# Antibody Fv variants against a Rhodospirillales acyl carrier protein

Target, an acyl carrier protein from Rhodospirillales: MEEMQNDRDSVFQDICGFLEQYNRNKVEITGSTDLNSDLNIDSVAAMDIIMEVEDRYEIDIPINLVAELRTVDDLVSAVQKQKEAG

Starting Fv: VH: EVQLLESGGGLVQPGGSLRLSCAASGFNVVFFSMSWVRQAPGKGLEWVSSIRPYYPIGYYADSVKGRFTISRDNSKNTLYLQMNSLRAEDTAVYYCARRNNFNHSGETSSGVWGQGTTVTVSS VL: QAVLTQPASLSASPGASASLTCTLRSGFNIGLKGIYWYQQKPGSPPQYLLRYYKDSEKQQGSGVPSRFSGSKDASANAGILLISGLQSEDEADYYCMINHAGIMVFGGGTKLTVL

Here is the predicted structure of the unmutated complex.
Amino acid sequence: MEEMQNDRDSVFQDICGFLEQYNRNKVEITGSTDLNSDLNIDSVAAMDIIMEVEDRYEIDIPINLVAELRTVDDLVSAVQKQKEAG
Amino acid sequence: EVQLLESGGGLVQPGGSLRLSCAASGFNVVFFSMSWVRQAPGKGLEWVSSIRPYYPIGYYADSVKGRFTISRDNSKNTLYLQMNSLRAEDTAVYYCARRNNFNHSGETSSGVWGQGTTVTVSS
Amino acid sequence: QAVLTQPASLSASPGASASLTCTLRSGFNIGLKGIYWYQQKPGSPPQYLLRYYKDSEKQQGSGVPSRFSGSKDASANAGILLISGLQSEDEADYYCMINHAGIMVFGGGTKLTVL
């Protein structure tokens, strides 16, 4: 329980680090932050970010799950799910 | 044991075509990001193309875009590289590679490369 | 675009250590990248050695001796492969690689000679 929450927090911080290069307006990034509407990340940049995340954690996020990602929390959850699935 | 075996290389004239195959064993190609990497004689390694799990459309280095097509046949557990409009600069050993990832059982998976297949484009 | 630069060659004596550098172009941050290292001997495919992200997150390839280790030099924006206790069999080409936007980016390779 406590290990899983600490891992989620670590994943969140890593993702915030990846997102900083796109955070031109310097908004506070939280789990509810929307990649498109809050950070102006279009579909091309979103795919680049997804690939960076996949490379960081050595995972493959299924394309159908990628299509459903909207917020930072969605991305964190997708990472944790794929790390558990192997 | 995880293995990749490339085939289909050969001598071809400029403008010609070849299809490379990469037969996989010990895992299913559909579950992994798979890549082609090439090495020209006396040169370093160059990424050519990759394909994502469960998705039929690959992506490509600018130098081969429009000429090469990556695909896989899940029933044969085989990755392909269709190479059209070949040029002299495409001469290389072509390697098939699987990306490192955590496997389904939680086992650490190493990146795996095949032995390579040689493509020579010469008139 | 991301570019990795390696010195073309390096020589070291048996039993010594070799430190192979892999510098990422300015504008990209090595701290956000897993660094992969490969060994290639003449006539053979590249062999995966290890991946280094940080000290708490690193993976050794199967059968790769512990005398091979990875690190980063943040001030130089570089990955480092350290080979200690050099043996004649370590003479090979060494490539670094990062993934960037799903693309494998390779360094030019370093030829290590063990004299």

The structures and outcomes were computed rather than measured, so every effect on binding is a prediction.

## CDR-L3, CDR-H2 and CDR-L1 around target residues 48–55

The first mutant carried L:Asn99→Gln, and computed binding stayed about level with the start. (H: and L: mark the Fv's heavy and light chains, target residues have no prefix, and each chain is numbered sequentially.) Either amide rested against the target's Asp55, so the extra methylene apparently offered nothing new. The starting Fv remained the parent sequence, the best design so far, from which each mutant was made and against which it was judged.

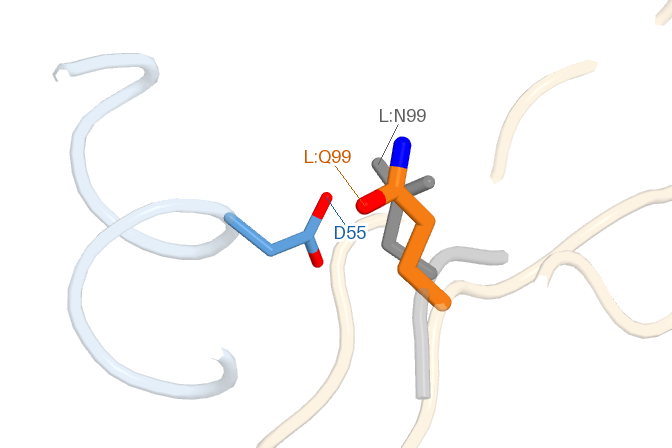
L:Asn99→Gln beside Asp55, with the old side chain in gray, the new one in orange and the target's residues in blue. Here and below, any dashes link polar atoms that lie close in one sampled model; the discussion ignores those that don't recur across predictions.

H:Arg52→Asn, in CDR-H2, left the modelled interaction essentially unchanged. The arginine had formed a salt bridge with Glu54 and a hydrogen bond to the Ile61 backbone, whereas asparagine found no lasting partner. Nearby H:Tyr54 settled against Ile61 and Pro62, which may have offset the loss.

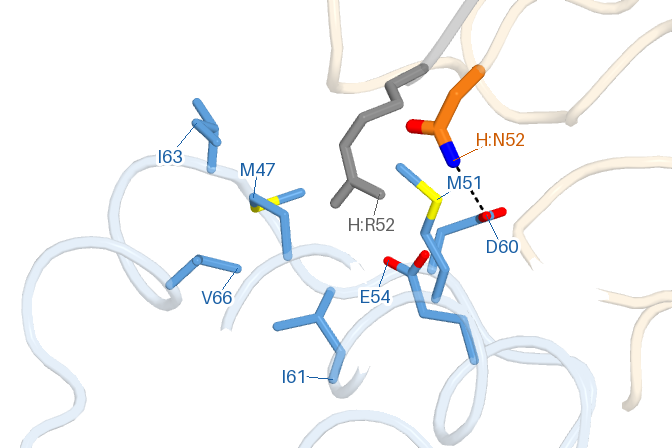
H:Arg52→Asn, with target residues including Glu54, Asp60 and Ile61.

With L:Leu32→Tyr and L:Lys33→Thr together in CDR-L1, computed binding held roughly steady. The leucine's contact with Phe18 and the lysine's salt bridge to Glu52 disappeared, and neither replacement engaged the target consistently. Elsewhere, H:Asn103 came to lie against Ile59. The lost contacts seemed either minor or readily compensated.

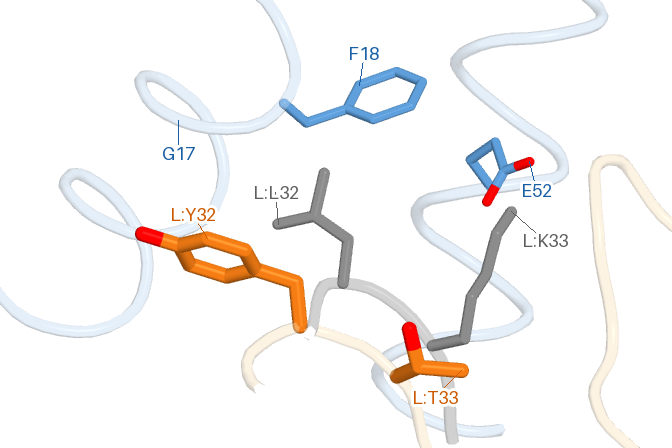
L:Leu32→Tyr and L:Lys33→Thr, with the target's Gly17, Phe18 and Glu52.

H:Arg52→His made no appreciable difference to the modelled interaction. Histidine held Glu54 by a hydrogen bond in place of the salt bridge and let go of the Ile61 backbone. Meanwhile H:Tyr54 met Pro62 and Ile63, and H:Tyr55 met Met47. As with asparagine, neighbouring aromatic contacts may have covered for the arginine. None of the changes up to this point was kept.

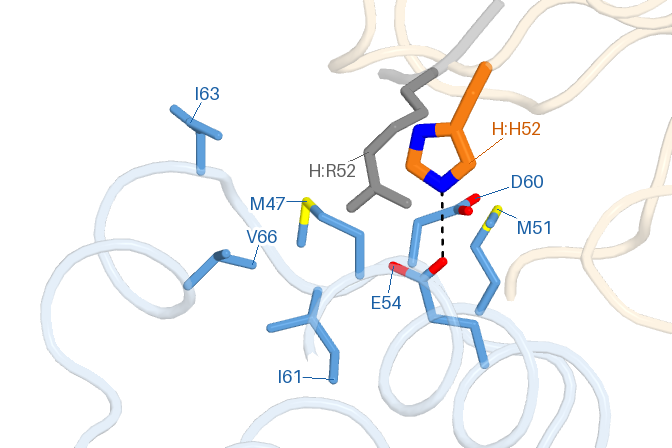
H:Arg52→His, with target residues including Met47, Glu54, Ile61 and Ile63.

L:Asn99→Tyr, in CDR-L3, made computed binding go up. Tyrosine lay against Asp55 as asparagine had, and H:Asn103 gained a hydrogen bond to Gln82. A broad ring may have filled this space better than either amide, although the contacts alone did not establish why it helped. The change entered the parent sequence.

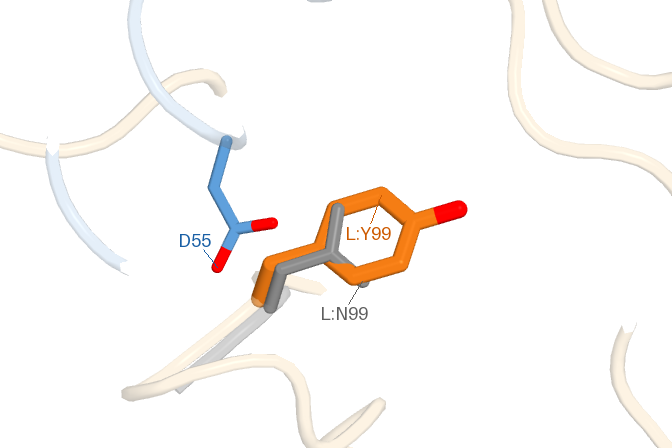
L:Asn99→Tyr beside the target's Asp55.

With L:Ala101→Arg, in the same loop, the modelled interaction got stronger. Alanine had touched Asp48 and hydrogen-bonded to Glu52 through its backbone. Arginine stretched along Asp48, Met51 and Glu52 and formed salt bridges with the acids, while its backbone bonded to Asp55. A long, positive side chain appeared to suit this acidic helix face, even though H:Arg52 parted from Met47, H:Arg99 from Asp60 and H:Asn103 from Gln82. This change was also carried forward.

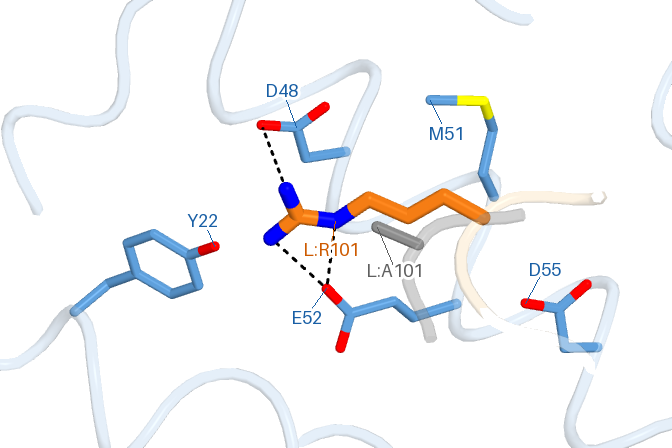
L:Ala101→Arg, with the target's Tyr22, Asp48, Met51, Glu52 and Asp55.

## CDR-H3 and the light chain along the acidic helix and the Glu58 loop

H:Arg99→Asn, in CDR-H3, sent computed binding sharply down. Arginine had leaned on Asp55, paired with its charge and donated a hydrogen bond to the Glu54 backbone. Asparagine made no stable contact, and H:Asn101 also lost its hydrogen bond to Asp60. The shorter, neutral side chain probably lacked both the reach and the charge that this site called for.

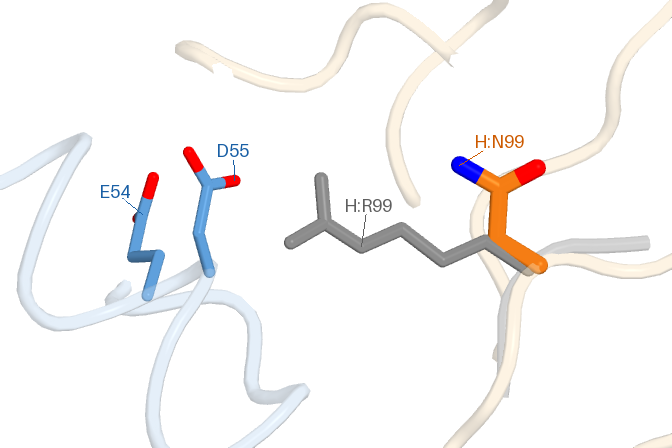
H:Arg99→Asn, with the target's Glu54 and Asp55.

When L:Leu32→Thr was combined with L:Tyr99→Asn, the modelled interaction became much weaker. Threonine gave up the contact with Phe18, and asparagine left Asp55 to hydrogen-bond with Glu58. H:Asn100 and H:Asn101 lost their bonds to Glu58 and Asp60, and H:Arg99 no longer lay closely against Asp55. A restored salt bridge from H:Arg99 to Asp60 and a contact between H:Arg52 and Ile63 did not make up for this. The tyrosine may have helped seat CDR-H3, but the effects of the paired changes could not be separated.

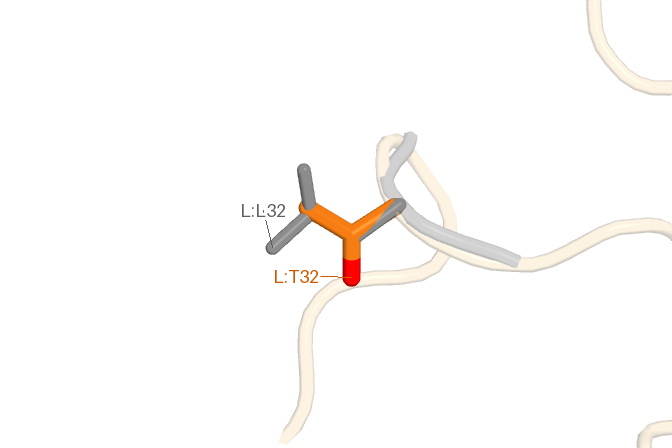
L:Leu32→Thr, with the old binder laid onto the new pose and no target residue near enough to draw.

Computed binding went down with L:Arg101→Leu. Leucine still touched Asp48 and Glu52, but it could not form salt bridges and no longer met Met51, and its backbone hydrogen bond moved from Asp55 to Glu52. L:Lys33 and L:His100 picked up polar contacts with Glu52, as did H:Asn103 with Gln82, without closing the gap. Nonpolar bulk seemed an incomplete substitute for arginine's charge and length.

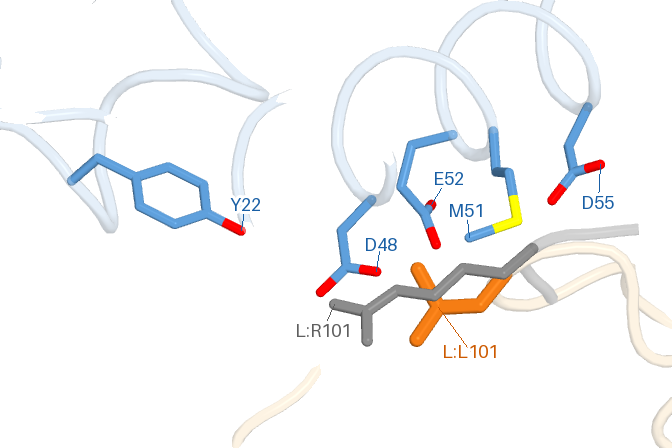
L:Arg101→Leu, with target residues including Asp48, Met51, Glu52 and Asp55.

The framework change L:Arg51→Gly weakened the modelled interaction greatly. Despite sitting near the like charge of Arg56, the arginine had hydrogen-bonded to that residue's backbone and lain against Glu58 in a salt bridge. Glycine preserved none of this. H:Asn100 also lost its bond to Glu58, and close contact lapsed between H:Arg99 and Asp55 and between H:Phe102 and Lys83. New salt bridges from H:Arg52 to Asp60 and L:Lys33 to Glu52 did not compensate, suggesting that the hold on Glu58 mattered more.

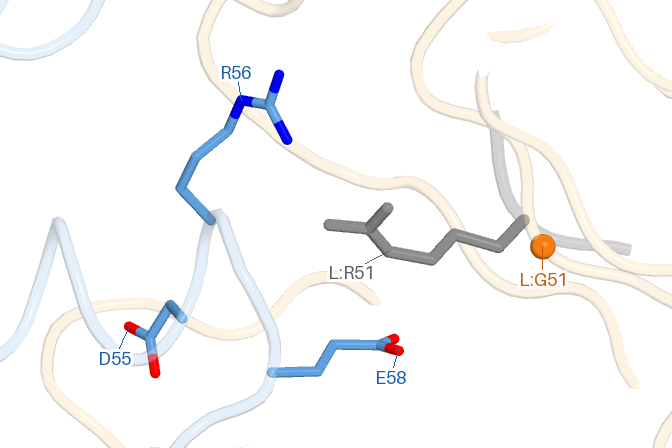
L:Arg51→Gly, with the target's Asp55, Arg56 and Glu58.

For the mutant pairing H:Asn103→Asp with L:Tyr99→Arg, computed binding fell. Aspartate dropped the contact with Gln82. The new arginine stayed against Asp55 and added a salt bridge to Glu58, but H:Asn100 and H:Asn101 lost their hydrogen bonds, and H:Arg99 traded its snug fit at Asp55 for a salt bridge with Asp60. The same CDR-H3 rearrangement had accompanied the earlier removal of L:Tyr99, hinting that its shape was more useful than another charge, though neither change was tested alone.

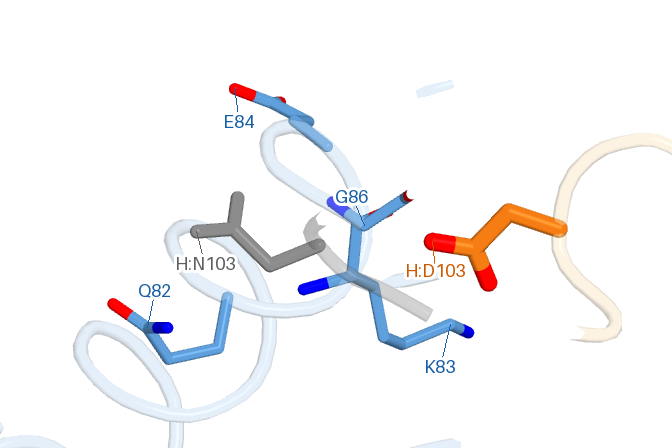
H:Asn103→Asp, with the old binder laid onto the new pose and the target's Gln82, Lys83, Glu84 and Gly86 drawn.

H:Phe102→Tyr together with L:Arg101→Leu gave a weaker modelled interaction. Tyrosine behaved like phenylalanine, keeping the main-chain hydrogen bond with Glu58 and the contact with Lys83. Leucine touched only Asp48, with the arginine's salt bridges gone. Since leucine alone had already lowered computed binding, it was the likelier cause. The parent sequence still differed from the start only by L:Tyr99 and L:Arg101.

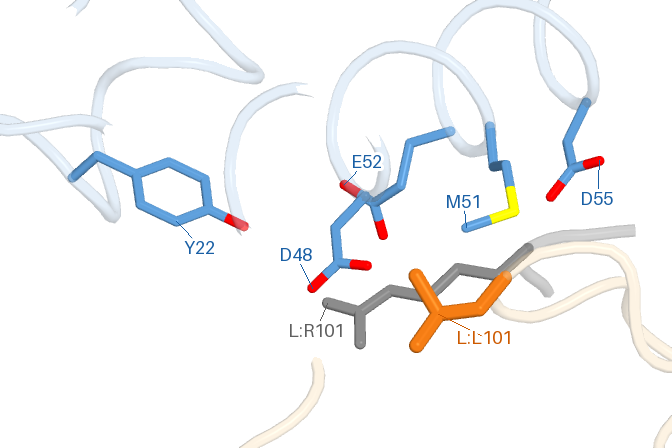
L:Arg101→Leu in the paired mutant, with target residues including Asp48, Met51 and Glu52.

## The target's C-terminal end and its helices at Phe18 and Glu52

H:Asn103→Leu together with L:Leu32→Gln gave a stronger modelled interaction. In CDR-H3, the asparagine's contact with Gln82 gave way to a leucine that only grazed Lys81, Gln82, Glu84 and Ala85. In CDR-L1, glutamine stayed against Phe18 and added a hydrogen bond to the Gly17 backbone, something a leucine side chain cannot do. L:His100 also came against Glu52. The new hydrogen bond was a plausible contributor, but neither change was isolated. Both joined the parent sequence.

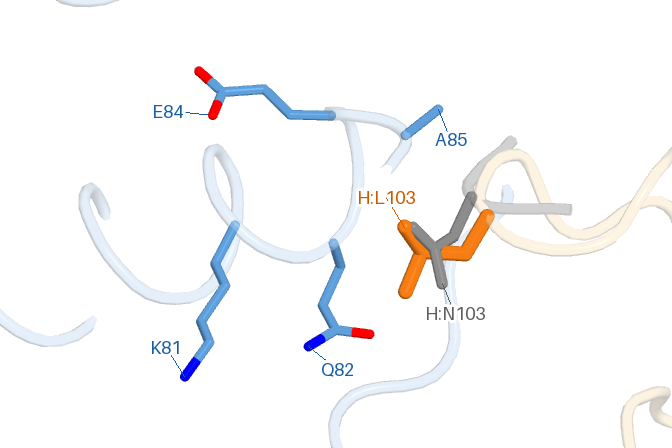
H:Asn103→Leu, with the target's Lys81, Gln82, Glu84 and Ala85.

On the reversion L:Arg101→Ala, computed binding dropped steeply. The salt bridges to Asp48 and Glu52 and the contact with Met51 vanished, leaving a touch on Asp48 and a backbone hydrogen bond to Glu52. L:His100 drew away from Glu52, and although L:Lys33 paired with that acid, it did not rescue the mutant. This agreed with the leucine results in pointing to a need for positive charge and reach at position 101.

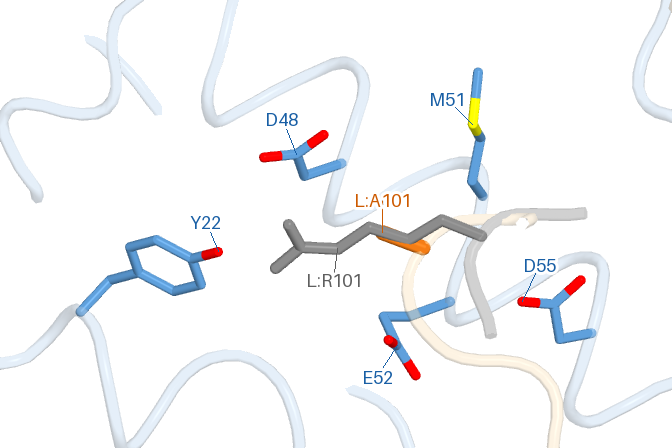
L:Arg101→Ala, with target residues including Asp48, Met51, Glu52 and Asp55.

## CDR-L2 and CDR-H3 at Arg56, Glu58 and the C-terminus

L:Glu57→Tyr, in CDR-L2, made the modelled interaction far weaker. Glutamate had formed a salt bridge with Arg56, while the new ring lay against the target's Arg56 and Tyr57. The Fv shifted on the target, and H:Arg99 lost its whole grip on Glu54 and Asp55. H:Arg52 gained a contact with Ile63 and L:Arg51 with the Asp55 backbone, but the original charge pair had probably helped keep the wider interface in register.

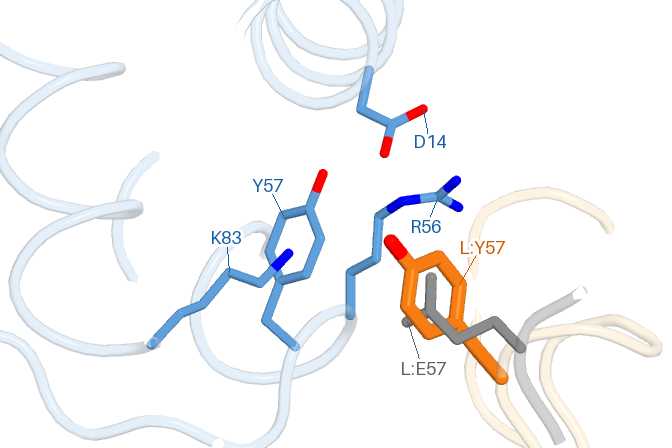
L:Glu57→Tyr, with the target's Asp14, Arg56, Tyr57 and Lys83.

After H:Leu103→Glu, computed binding was about the same. The leucine's glancing contacts were replaced by a main-chain hydrogen bond with Gly86, the target's last residue. That such different side chains fared alike suggested a tolerant position, and indirectly favored L:Gln32 as the source of the earlier gain. Leucine stayed in the parent sequence.

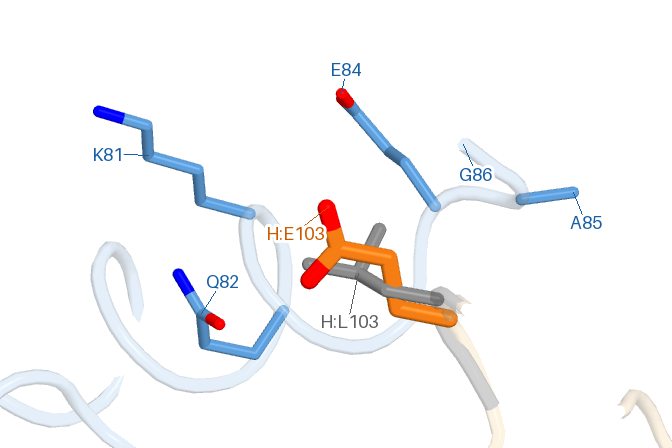
H:Leu103→Glu, with the target's Lys81, Gln82, Glu84, Ala85 and Gly86.

H:Asn100→Thr brought a large fall in computed binding. Asparagine had nestled against Glu58 and hydrogen-bonded to it, whereas threonine merely brushed it. The disturbance spread along CDR-H3: H:Arg99 loosened against Asp55, H:Asn101 lost its bond to Asp60, and H:Phe102 lost its main-chain bond with Glu58. New contacts with Asp60, Lys83 and Gly86 did not offset this. The shorter, β-branched threonine may have both missed the carboxylate and distorted the loop.

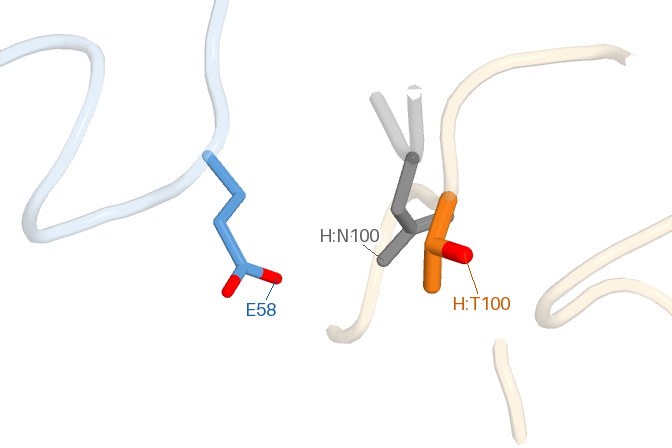
H:Asn100→Thr beside the target's Glu58.

The modelled interaction got weaker with L:Tyr53→Gln, in CDR-L2. Tyrosine had both lain against Arg56 and hydrogen-bonded to it, and glutamine kept the contact without the bond. A rigid aromatic ring with a terminal hydroxyl probably complemented the flat, charged end of arginine better than a flexible amide did. The parent sequence was retained.

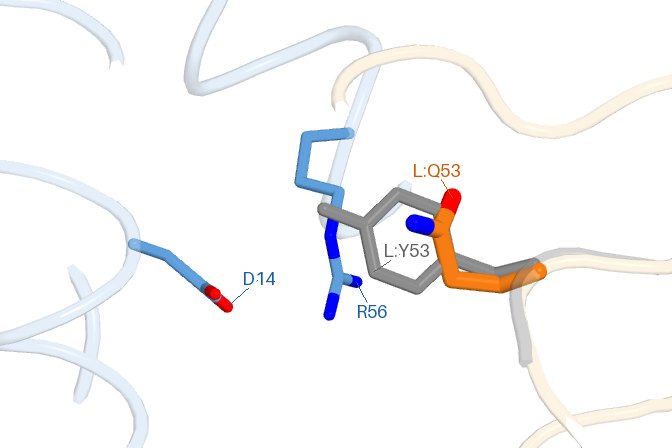
L:Tyr53→Gln, with the target's Asp14 and Arg56.

## The whole interface

The best design overall carried H:Asn103→Leu, L:Leu32→Gln, L:Asn99→Tyr and L:Ala101→Arg. Its computed binding was far above that of the starting Fv, and its interface was predicted with confidence.

Final Fv: VH: EVQLLESGGGLVQPGGSLRLSCAASGFNVVFFSMSWVRQAPGKGLEWVSSIRPYYPIGYYADSVKGRFTISRDNSKNTLYLQMNSLRAEDTAVYYCARRNNFLHSGETSSGVWGQGTTVTVSS VL: QAVLTQPASLSASPGASASLTCTLRSGFNIGQKGIYWYQQKPGSPPQYLLRYYKDSEKQQGSGVPSRFSGSKDASANAGILLISGLQSEDEADYYCMIYHRGIMVFGGGTKLTVL

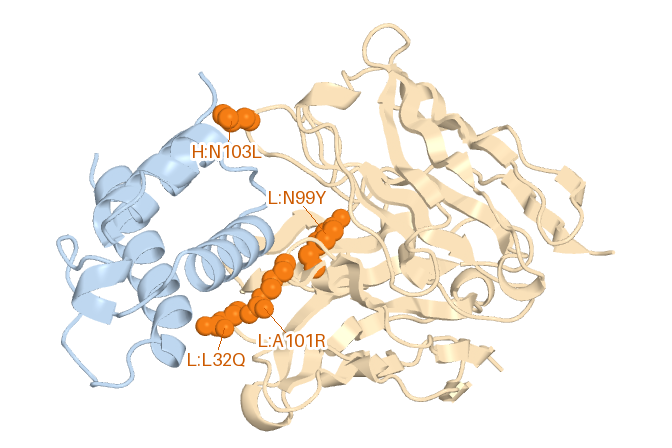
The final complex, with the target in pale blue, the Fv in pale orange and the side chains that differ from the start as orange spheres.

The predictions favored a binder that met the acidic stretch from Asp48 to Asp60 with long, positive side chains at particular places: L:Arg101 at Asp48 and Glu52, H:Arg99 at Asp55, and the framework residue L:Arg51 at Glu58. They also favored an amide at H:Asn100 to hydrogen-bond with Glu58, and an aromatic ring at L:Tyr99 against Asp55. The target's Arg56 was best served by an acid, L:Glu57, alongside a hydrogen-bonding aromatic, L:Tyr53. Near Gly17 and Phe18, L:Gln32 appeared useful, although it was only tested with a second change.

H:Arg52 and H:Leu103 tolerated the single replacements tried and looked like the safest places to vary. The changes to avoid, by these predictions, were shortening or neutralizing the anchoring arginines, replacing the partners of Arg56, and disturbing the hydrogen bonds from CDR-H3 to Glu58 and Asp60. Salt bridges gained elsewhere did not restore computed binding once that central network had been broken.